# A nanobody against a Nocardioidaceae cyclic nucleotide-binding domain

The surface covered by this nanobody consisted mostly of β-strands and their adjoining loops, with aromatic and aliphatic side chains lying among basic ones. It belonged to a cyclic nucleotide-binding domain-containing protein from Nocardioidaceae. Nothing was measured: all structures and outcomes came from a structure prediction model.

Target sequence: MSDTDHDLAALPGIGTLPAQTLRRVSELGRSLRIPADWTPIHQSEPADKAYLVLSGHLDVVRDGERVARLGPGSLAGEMGLVDHRLRNARLTTTDPVRVLAWTKEDFARLRRDLPDFDEHVRHVAQDRHHDNAS

Starting nanobody: DVQLQESGGGSVQAGGSLTLSCTASGLVSEINEMGWYRQAPGKERELIATIIDGLFKMYKDSVQGRFIITRDNTGDNTKSTVTLQMNRLKPEDTAVYYCNTRIEKRGLSTWGQGTRVTVSS

The two are predicted to dock like this:
């Protein structure tokens, strides 16, 4: 059992999913430490990975302006979370961030295989689209 | 244990290119991360590029778009080589560069001896 399993259960939103779902999510993912002042997603690049923030924050910057800040439990990347505010934006770190990362293929497999995870992802996308002016 | 052999450093004028190479032997199939750190005089050693599971490449912002990390194994999988292609070098890239390998499940981190890169303005 990895530290990632314990971290997922503590996250807002996703942490309410069944333990067996969180185990599968963690098993296909790779825990990464992103140092401060890095840019995991560059503006205008197609994302080929999905990320879940475990600790720290990813700043969303478009045209030099921070337009959002993604904290623990937030999803980002090529996972079908269509948030037009994240398009043409870079995601950067000001402080160290831990994330769980998946390839596009593995993320799609998780959504296909785990209906409660898929529903959570869709709910996040819906909220972000509807309410992402906040 | 993992043994590392680094090569490729030297001196170059600003705007030039260099390629660093680091070859790992021993436990190659268990190495989940290979990467490059650098240490300028009076500074702490900092991660600048890494490749995890052969899939996730990440770069420090100051080198993104200029440096390219790749990892290749020999056909018999007894050795793995991580390469850092450094393009459009700047004087601030002057440092000692260290190869690092990690085997997460063993808690094992192995460092190369360090390779000096000097970039003249």
């Amino acid at each position: 059992m990895s530290d990632t399993d314990h971290d997922l259960a503590a996250l807002p939103g996703i942490g309410t999913l069944p333990a067996q779902t969180l185990r599968r999510v963690s098993e296909l993912g790779r825990s990464l430490r992103i140092p401060a002042d890095w840019t995991p997603i560059h503006q205008s690049e197609p994302a080929d990975k999905a990320y879940l923030v475990l600790s720290g924050h990813l700043d969303v910057v478009r045209d030099g302006e921070r337009v959002a800040r993604l904290g623990p439990g937030s999803l980002a990347g090529e996972m079908g979370l269509v948030d037009h505010r994240l398009r043409n934006a870079r995601l950067t770190t000001t402080d160290p961030v831990r994330v769980l990362a998946w390839t596009k293929e593995d993320f799609a497999r998780l959504r296909r295989d785990l209906p409660d995870f898929d529903e959570h992802v869709r709910h996040v996308a819906q909220d972000r689209h509807h309410d992402n002016a906040s | 244990d993992v043994q590392l052999q680094e090569s490729g450093g030297g001196s170059v004028q600003a705007g030039g290119s260099l390629t660093l190479s680091c070859t790992a032997s021993g436990l190659v199939s268990e190495i989940n991360e290979m990467g490059w750190y650098r240490q300028a005089p009076g500074k702490e050693r900092e991660l600048i590029a890494t490749i995890i599971d052969g899939l996730f490449k990440m770069y420090k912002d100051s080198v993104q778009g200029r440096f390219i990390i790749t990892r290749d194994n020999t056909g018999d999988n007894t050795k793995s080589t991580v390469t850092l292609q450094m393009n459009r070098l700047k004087p601030e890239d002057t440092a000692v560069y260290y190869c690092n390998t990690r085997i997460e499940k063993r808690g094992l981190s192995t460092w190369g001896q360090g390779t000096r890169v000097t970039v003249s303005s």

Numbering is sequential along each chain and follows no antibody scheme. At the start, the binder's CDR2 supplied most contacts. Ile52 lay against target Arg30 and Leu32, Phe56 against Lys49, Ala101 and Trp102, and Met58 against Leu32, Ile34 and Trp38. Binder Asp53 and Glu104, the latter in CDR3, formed salt bridges with target Arg30, while framework residues Leu47, Lys60 and Asp61 rested on target Trp38.

Each trial was compared with the parent sequence, meaning the best design up to that point.

## Trial 1: Phe56 to Glu, Glu104 to Gln

Phe56 to Glu was tried with Glu104 to Gln, and binding dropped, per the model. No reliable pose emerged. The mutations removed both the ring lying against target Ala101 and Trp102 and a charge paired with Arg30, so either could have been responsible.

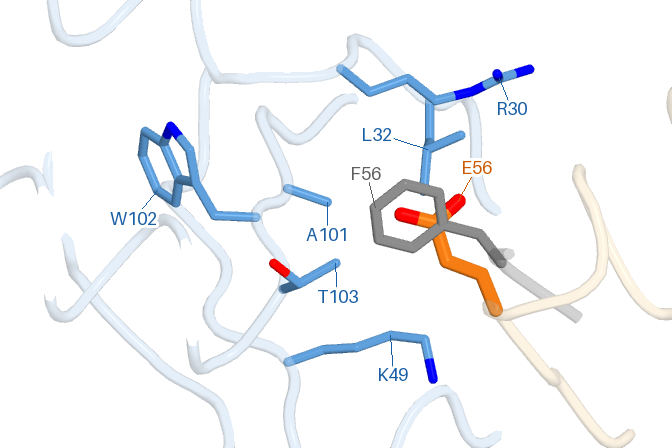
Phe56 to Glu near target Arg30, Lys49, Ala101 and Trp102, with the old side chain gray, the new one orange and target residues blue. These views use one predicted model apiece and draw its polar contacts as dashes; the text follows the consensus of the predictions, so the two can differ.

## Trial 2: Leu55 to Val, Tyr59 to Leu

On this prediction, Leu55 to Val with Tyr59 to Leu would make binding much stronger, and the variant became the parent sequence. Leu55 had only grazed target Lys49 and Thr103, whereas valine packed against both and made a backbone hydrogen bond to Lys49. Tyr59 had brushed target Trp38, whereas leucine paired its backbone with that of Thr39.

Binder Asp61 also gained a salt bridge to target Arg90 and a hydrogen bond to Thr92, and binder Gln64 settled against Arg90. The smaller side chains may have let CDR2 and the framework sit closer, though neither mutation was tested alone.

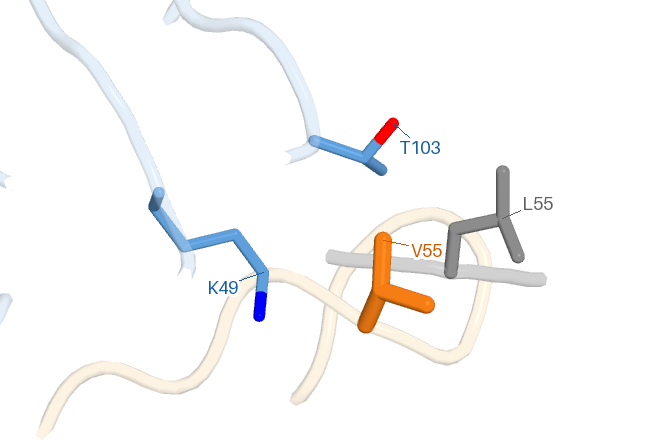
Leu55 to Val beside target Lys49 and Thr103.

## Trial 3: Phe56 to Ile, Glu104 to Asp

The binder was altered by Phe56 to Ile and Glu104 to Asp, and its predicted grip loosened sharply. The model could not place it with confidence. In the parent sequence, Phe56 now also reached target Arg30 and Leu32. Keeping hydrophobicity at 56 and charge at 104 was insufficient, perhaps because shape and reach mattered too.

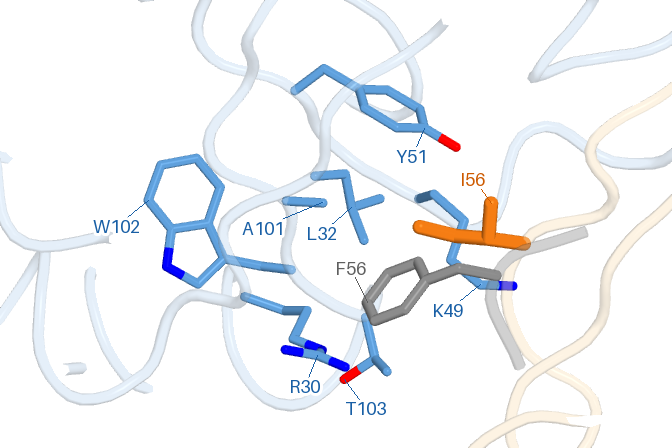
Phe56 to Ile, laid onto the parent's pose, near target Arg30, Leu32, Lys49 and Trp102.

## Trial 4: Lys57 to Gly

Lys57 to Gly was tried alone; modelled binding rose, and the mutation was carried forward in the parent sequence. Lysine had made only glancing contact with target Thr39 and Pro40. Glycine formed a main-chain hydrogen bond with target Ile41, although binder Val55 stopped packing on Lys49. Lacking a side chain, glycine probably allowed the backbones to approach, extending the pairing begun at Leu59.

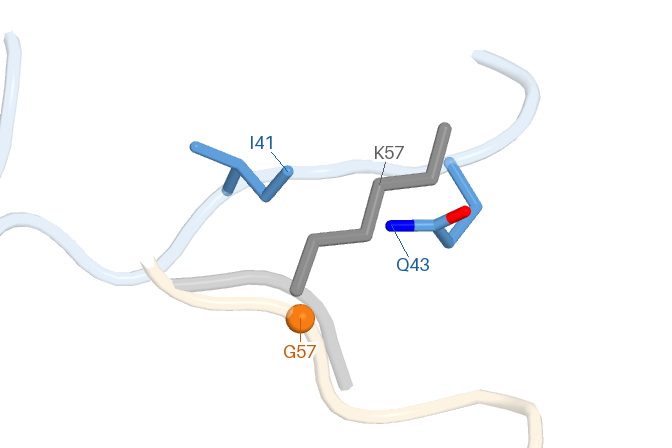
Lys57 to Gly beside target Ile41 and Gln43.

## Trial 5: Met58 to Ile, Leu59 to Asn

Met58 to Ile with Leu59 to Asn was predicted to weaken binding. Isoleucine kept methionine's contacts with target Ile34 and Trp38 and added Thr39 and Pro40. Asparagine retained the backbone bond to Thr39 and the contact with Ile41. The contacts did not explain the decline, though a polar amide may be a poorer neighbor for Ile41 than leucine.

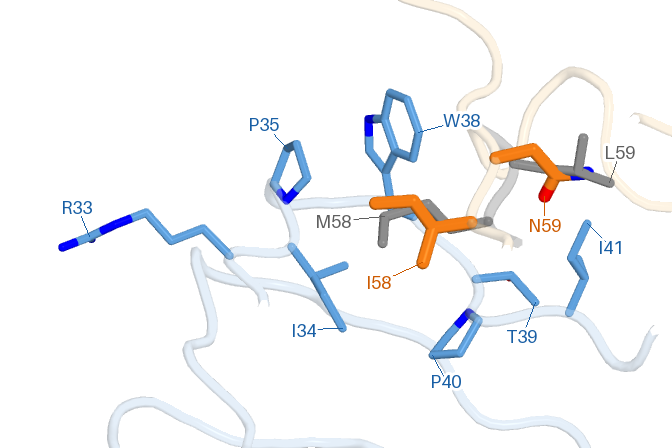
Met58 to Ile and Leu59 to Asn along target Ile34, Trp38, Thr39, Pro40 and Ile41.

## Trial 6: Phe56 to Tyr

Changing Phe56 to Tyr left the computed grip about as it was, and the parent sequence was retained. Tyrosine kept all the ring's partners and added hydrogen bonds to the target backbone at Ala101 and Thr103. These may only have repaid the cost of taking the hydroxyl out of water.

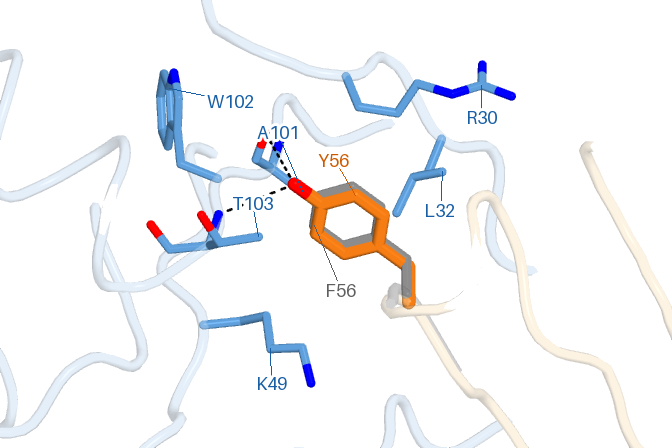
Phe56 to Tyr among target Arg30, Leu32, Lys49, Ala101, Trp102 and Thr103.

## Trial 7: Phe56 to Trp, Leu59 to Tyr

With Phe56 to Trp and Leu59 to Tyr, binding fell, according to the model. The larger ring at 56 kept the old contacts and reached target Thr103, but binder Val55 lost both its packing there and its bond to Lys49. Tyr59 still paired with target Thr39 but no longer packed on Ile41. Added bulk seemed to displace useful contacts.

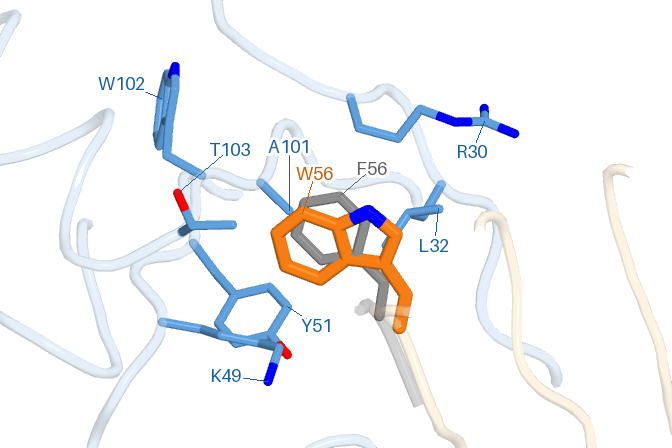
Phe56 to Trp near target Arg30, Lys49, Trp102 and Thr103.

## Trial 8: Asp53 to Glu, Gly57 to Lys

By this prediction, Asp53 to Glu with Gly57 to Lys would make binding far weaker. Glutamate preserved the salt bridge to target Arg30, but lysine lost the backbone bond to Ile41 and found no stable partner. The binder shifted, and the backbone bonds from Val55 and Leu59 broke as well. Restoring lysine undid an earlier gain, although the longer acid may also have contributed.

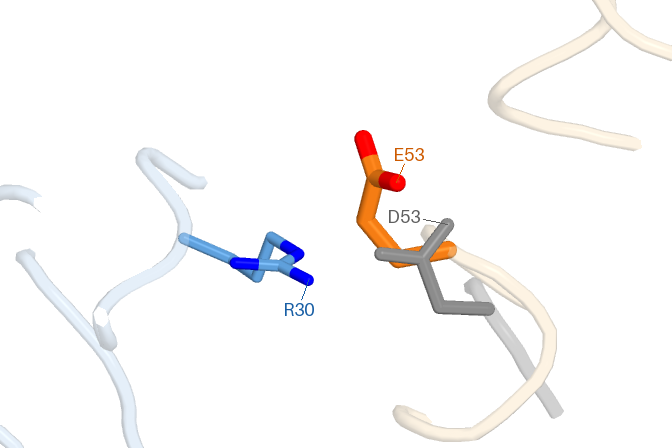
Asp53 to Glu beside target Arg30.

## Trial 9: Phe56 to Gln, Glu104 to Gln

Phe56 to Gln and Glu104 to Gln greatly loosened the predicted grip. No trustworthy complex was obtained. Glu104 by now only skimmed target Arg30, so replacing the well-packed ring with a flexible amide was the likelier cause.

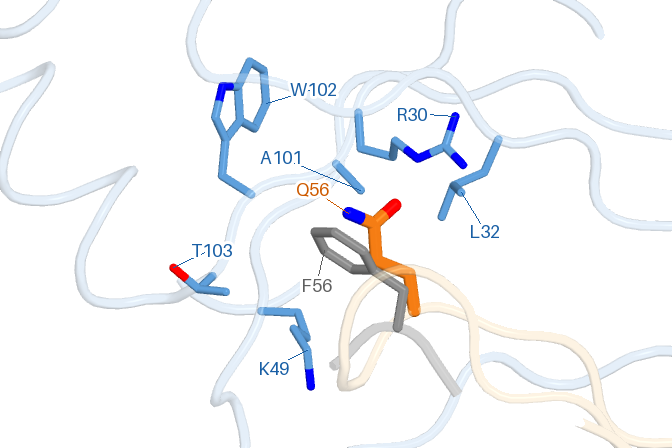
Phe56 to Gln, laid onto the parent's pose, near target Arg30, Leu32, Lys49 and Trp102.

## Trial 10: Asn32 to Tyr, Gly57 to Leu

Asn32 to Tyr was tried with Gly57 to Leu, and modelled binding dropped steeply. In CDR1, tyrosine packed on target Arg30, which asparagine had hardly reached. Leucine gave up the backbone bond to target Ile41 for faint contact with Thr39 and Pro40. The new packing apparently could not replace the main-chain pairing.

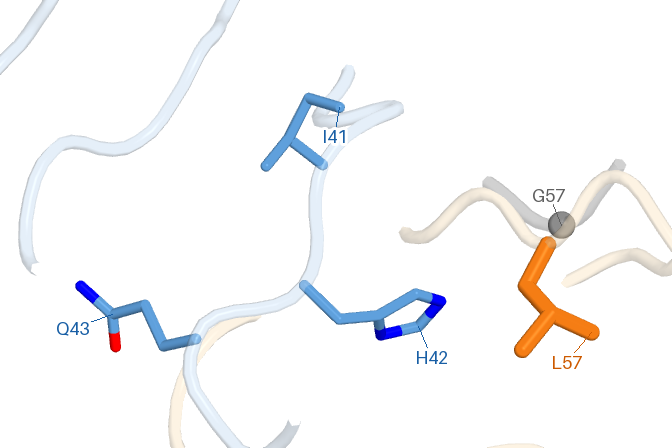
Gly57 to Leu beside target Ile41, His42 and Gln43.

## Trial 11: Phe56 to Thr

Phe56 to Thr alone was predicted to make binding much weaker. The binder no longer had a credible pose, and here the loss could be assigned to position 56. Small, polar threonine presumably could not span the patch formed by target Leu32, Ala101, Trp102 and the aliphatic stems of Arg30 and Lys49.

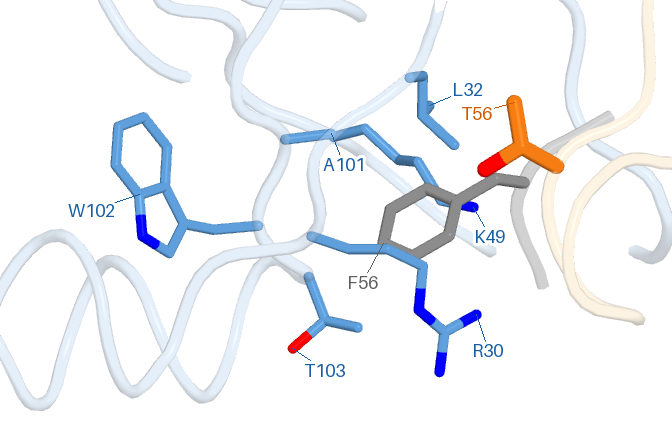
Phe56 to Thr among target Arg30, Leu32, Lys49, Ala101 and Trp102.

## Trial 12: Asp53 to Thr, Gly57 to Leu

The binder received Asp53 to Thr and Gly57 to Leu, and its computed hold slackened greatly. Neither new residue kept steady contact, removing the salt bridge to target Arg30 and the bond to Ile41. The pose moved, binder Leu59 lost its pairing with Thr39, and binder Arg102 came near target Arg33, a potentially repulsive arrangement.

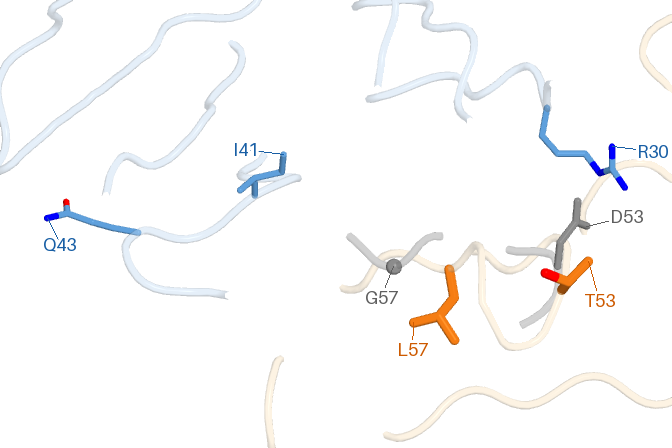
Gly57 to Leu and Asp53 to Thr with target Arg30, Ile41 and Gln43.

## Trial 13: Phe56 to Trp, Met58 to Leu

Phe56 to Trp was combined with Met58 to Leu; binding declined, per the model. Leucine kept target Ile34 and Trp38 and added Pro40. Tryptophan again reached target Thr103 while binder Val55 lost its hold on Lys49 and Thr103. Seeing this in both tryptophan variants suggested that the larger ring crowded its neighbor.

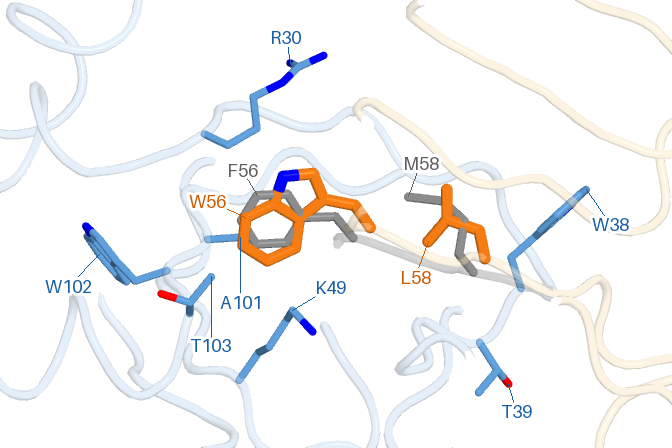
Phe56 to Trp and Met58 to Leu near target Trp38, Lys49, Trp102 and Thr103.

## Trial 14: Asn32 to Ile, Leu59 to Tyr

On this prediction, Asn32 to Ile with Leu59 to Tyr would weaken binding severely. Isoleucine, like asparagine, scarcely met target Arg30. Tyrosine kept the Thr39 bond but again lost packing on target Ile41, and binder Gly57 lost its bond to that residue too. Leucine may have helped seat this stretch of backbone.

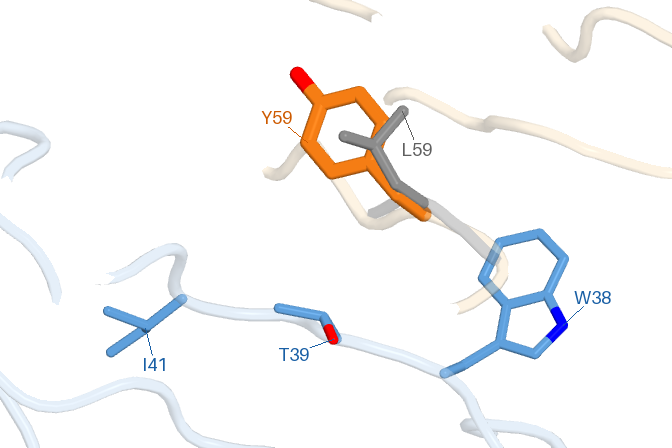
Leu59 to Tyr beside target Trp38, Thr39 and Ile41.

## Trial 15: Asp53 to Leu, Gly57 to Lys

Asp53 to Leu and Gly57 to Lys left the predicted grip far looser. The model found no dependable placement. Leucine could not pair with the charge of target Arg30, and lysine probably hindered the approach to Ile41 again.

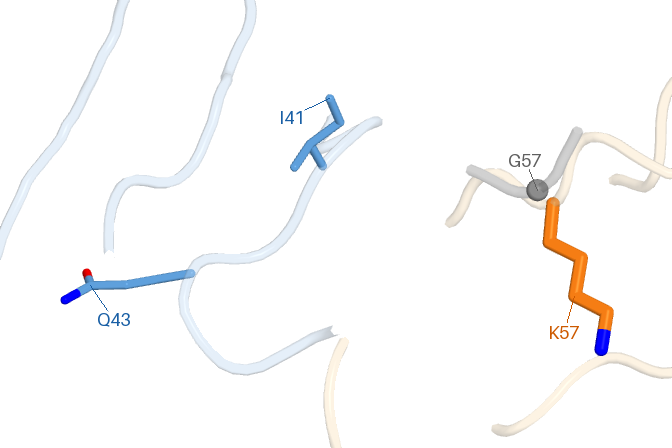
Gly57 to Lys beside target Ile41 and Gln43.

## Trial 16: Asn32 to Asp, Phe56 to Leu

Asn32 to Asp was tried with Phe56 to Leu, and computed binding fell heavily. The pose became uncertain, so no new contacts could be read. Asn32 had been peripheral, which pointed to the missing ring: leucine is hydrophobic but lacks a broad, flat face.

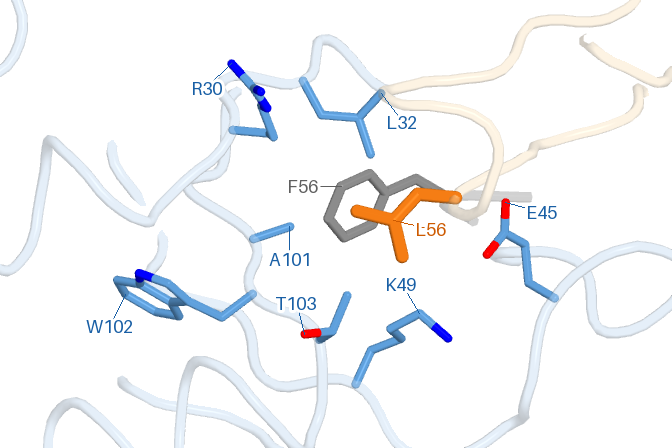
Phe56 to Leu near target Arg30, Leu32, Lys49, Ala101 and Trp102.

## Trial 17: Asp53 to Thr, Gly57 to Ser

Asp53 to Thr with Gly57 to Ser was expected to make binding much weaker. Threonine merely brushed target Arg30, with no salt bridge, and serine lost the Ile41 bond and grazed Lys49 instead. The binder shifted, and Val55 lost its contacts. Even a small side chain at 57 may have been too much, though the missing charge confounded that reading.

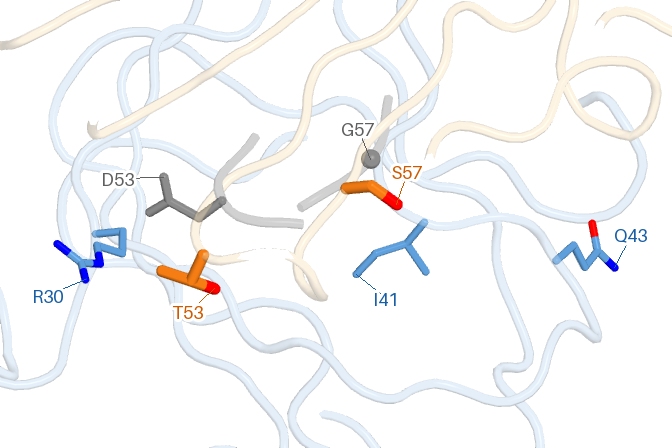
Gly57 to Ser and Asp53 to Thr with target Arg30, Ile41 and Gln43.

## The resulting design

The best design came from trial 4 and carried Leu55 to Val, Lys57 to Gly and Tyr59 to Leu. Its interface was modelled with confidence, and its predicted binding was far stronger than that of the starting nanobody.

Final sequence: DVQLQESGGGSVQAGGSLTLSCTASGLVSEINEMGWYRQAPGKERELIATIIDGVFGMLKDSVQGRFIITRDNTGDNTKSTVTLQMNRLKPEDTAVYYCNTRIEKRGLSTWGQGTRVTVSS

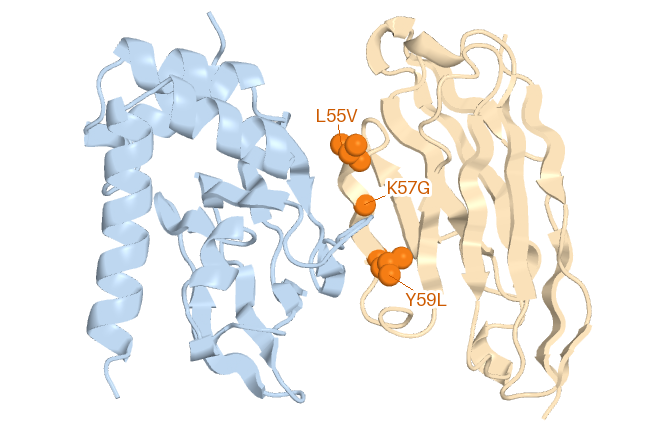
The final complex, with the target pale blue, the binder pale orange and side chains that differ from the start as orange spheres.

## What this target wants from a binder

The predictions favored an aromatic ring at binder position 56, against target Arg30, Leu32, Lys49, Ala101 and Trp102. Phenylalanine and tyrosine served about equally. Both tryptophan variants fared worse, and every variant with a non-aromatic residue there lost a reliable pose.

They also favored backbone pairing with target Thr39 and Ile41, supported by glycine at binder 57 and leucine at 59. Valine at 55 fitted against target Lys49 and Thr103, and aspartate at 53 matched Arg30. Only glycine's benefit was isolated, and Asp53 was never changed without it. Met58 on target Ile34 and Trp38 was not improved upon, while the unmutated framework covered Trp38 and engaged Arg90 and Thr92, the last two chiefly through Asp61.

On these predictions, the things to avoid were a side chain at 57, loss of the ring at 56, and extra bulk at 56 or 59. Additional side-chain contact did not pay when it came at the expense of backbone hydrogen bonds.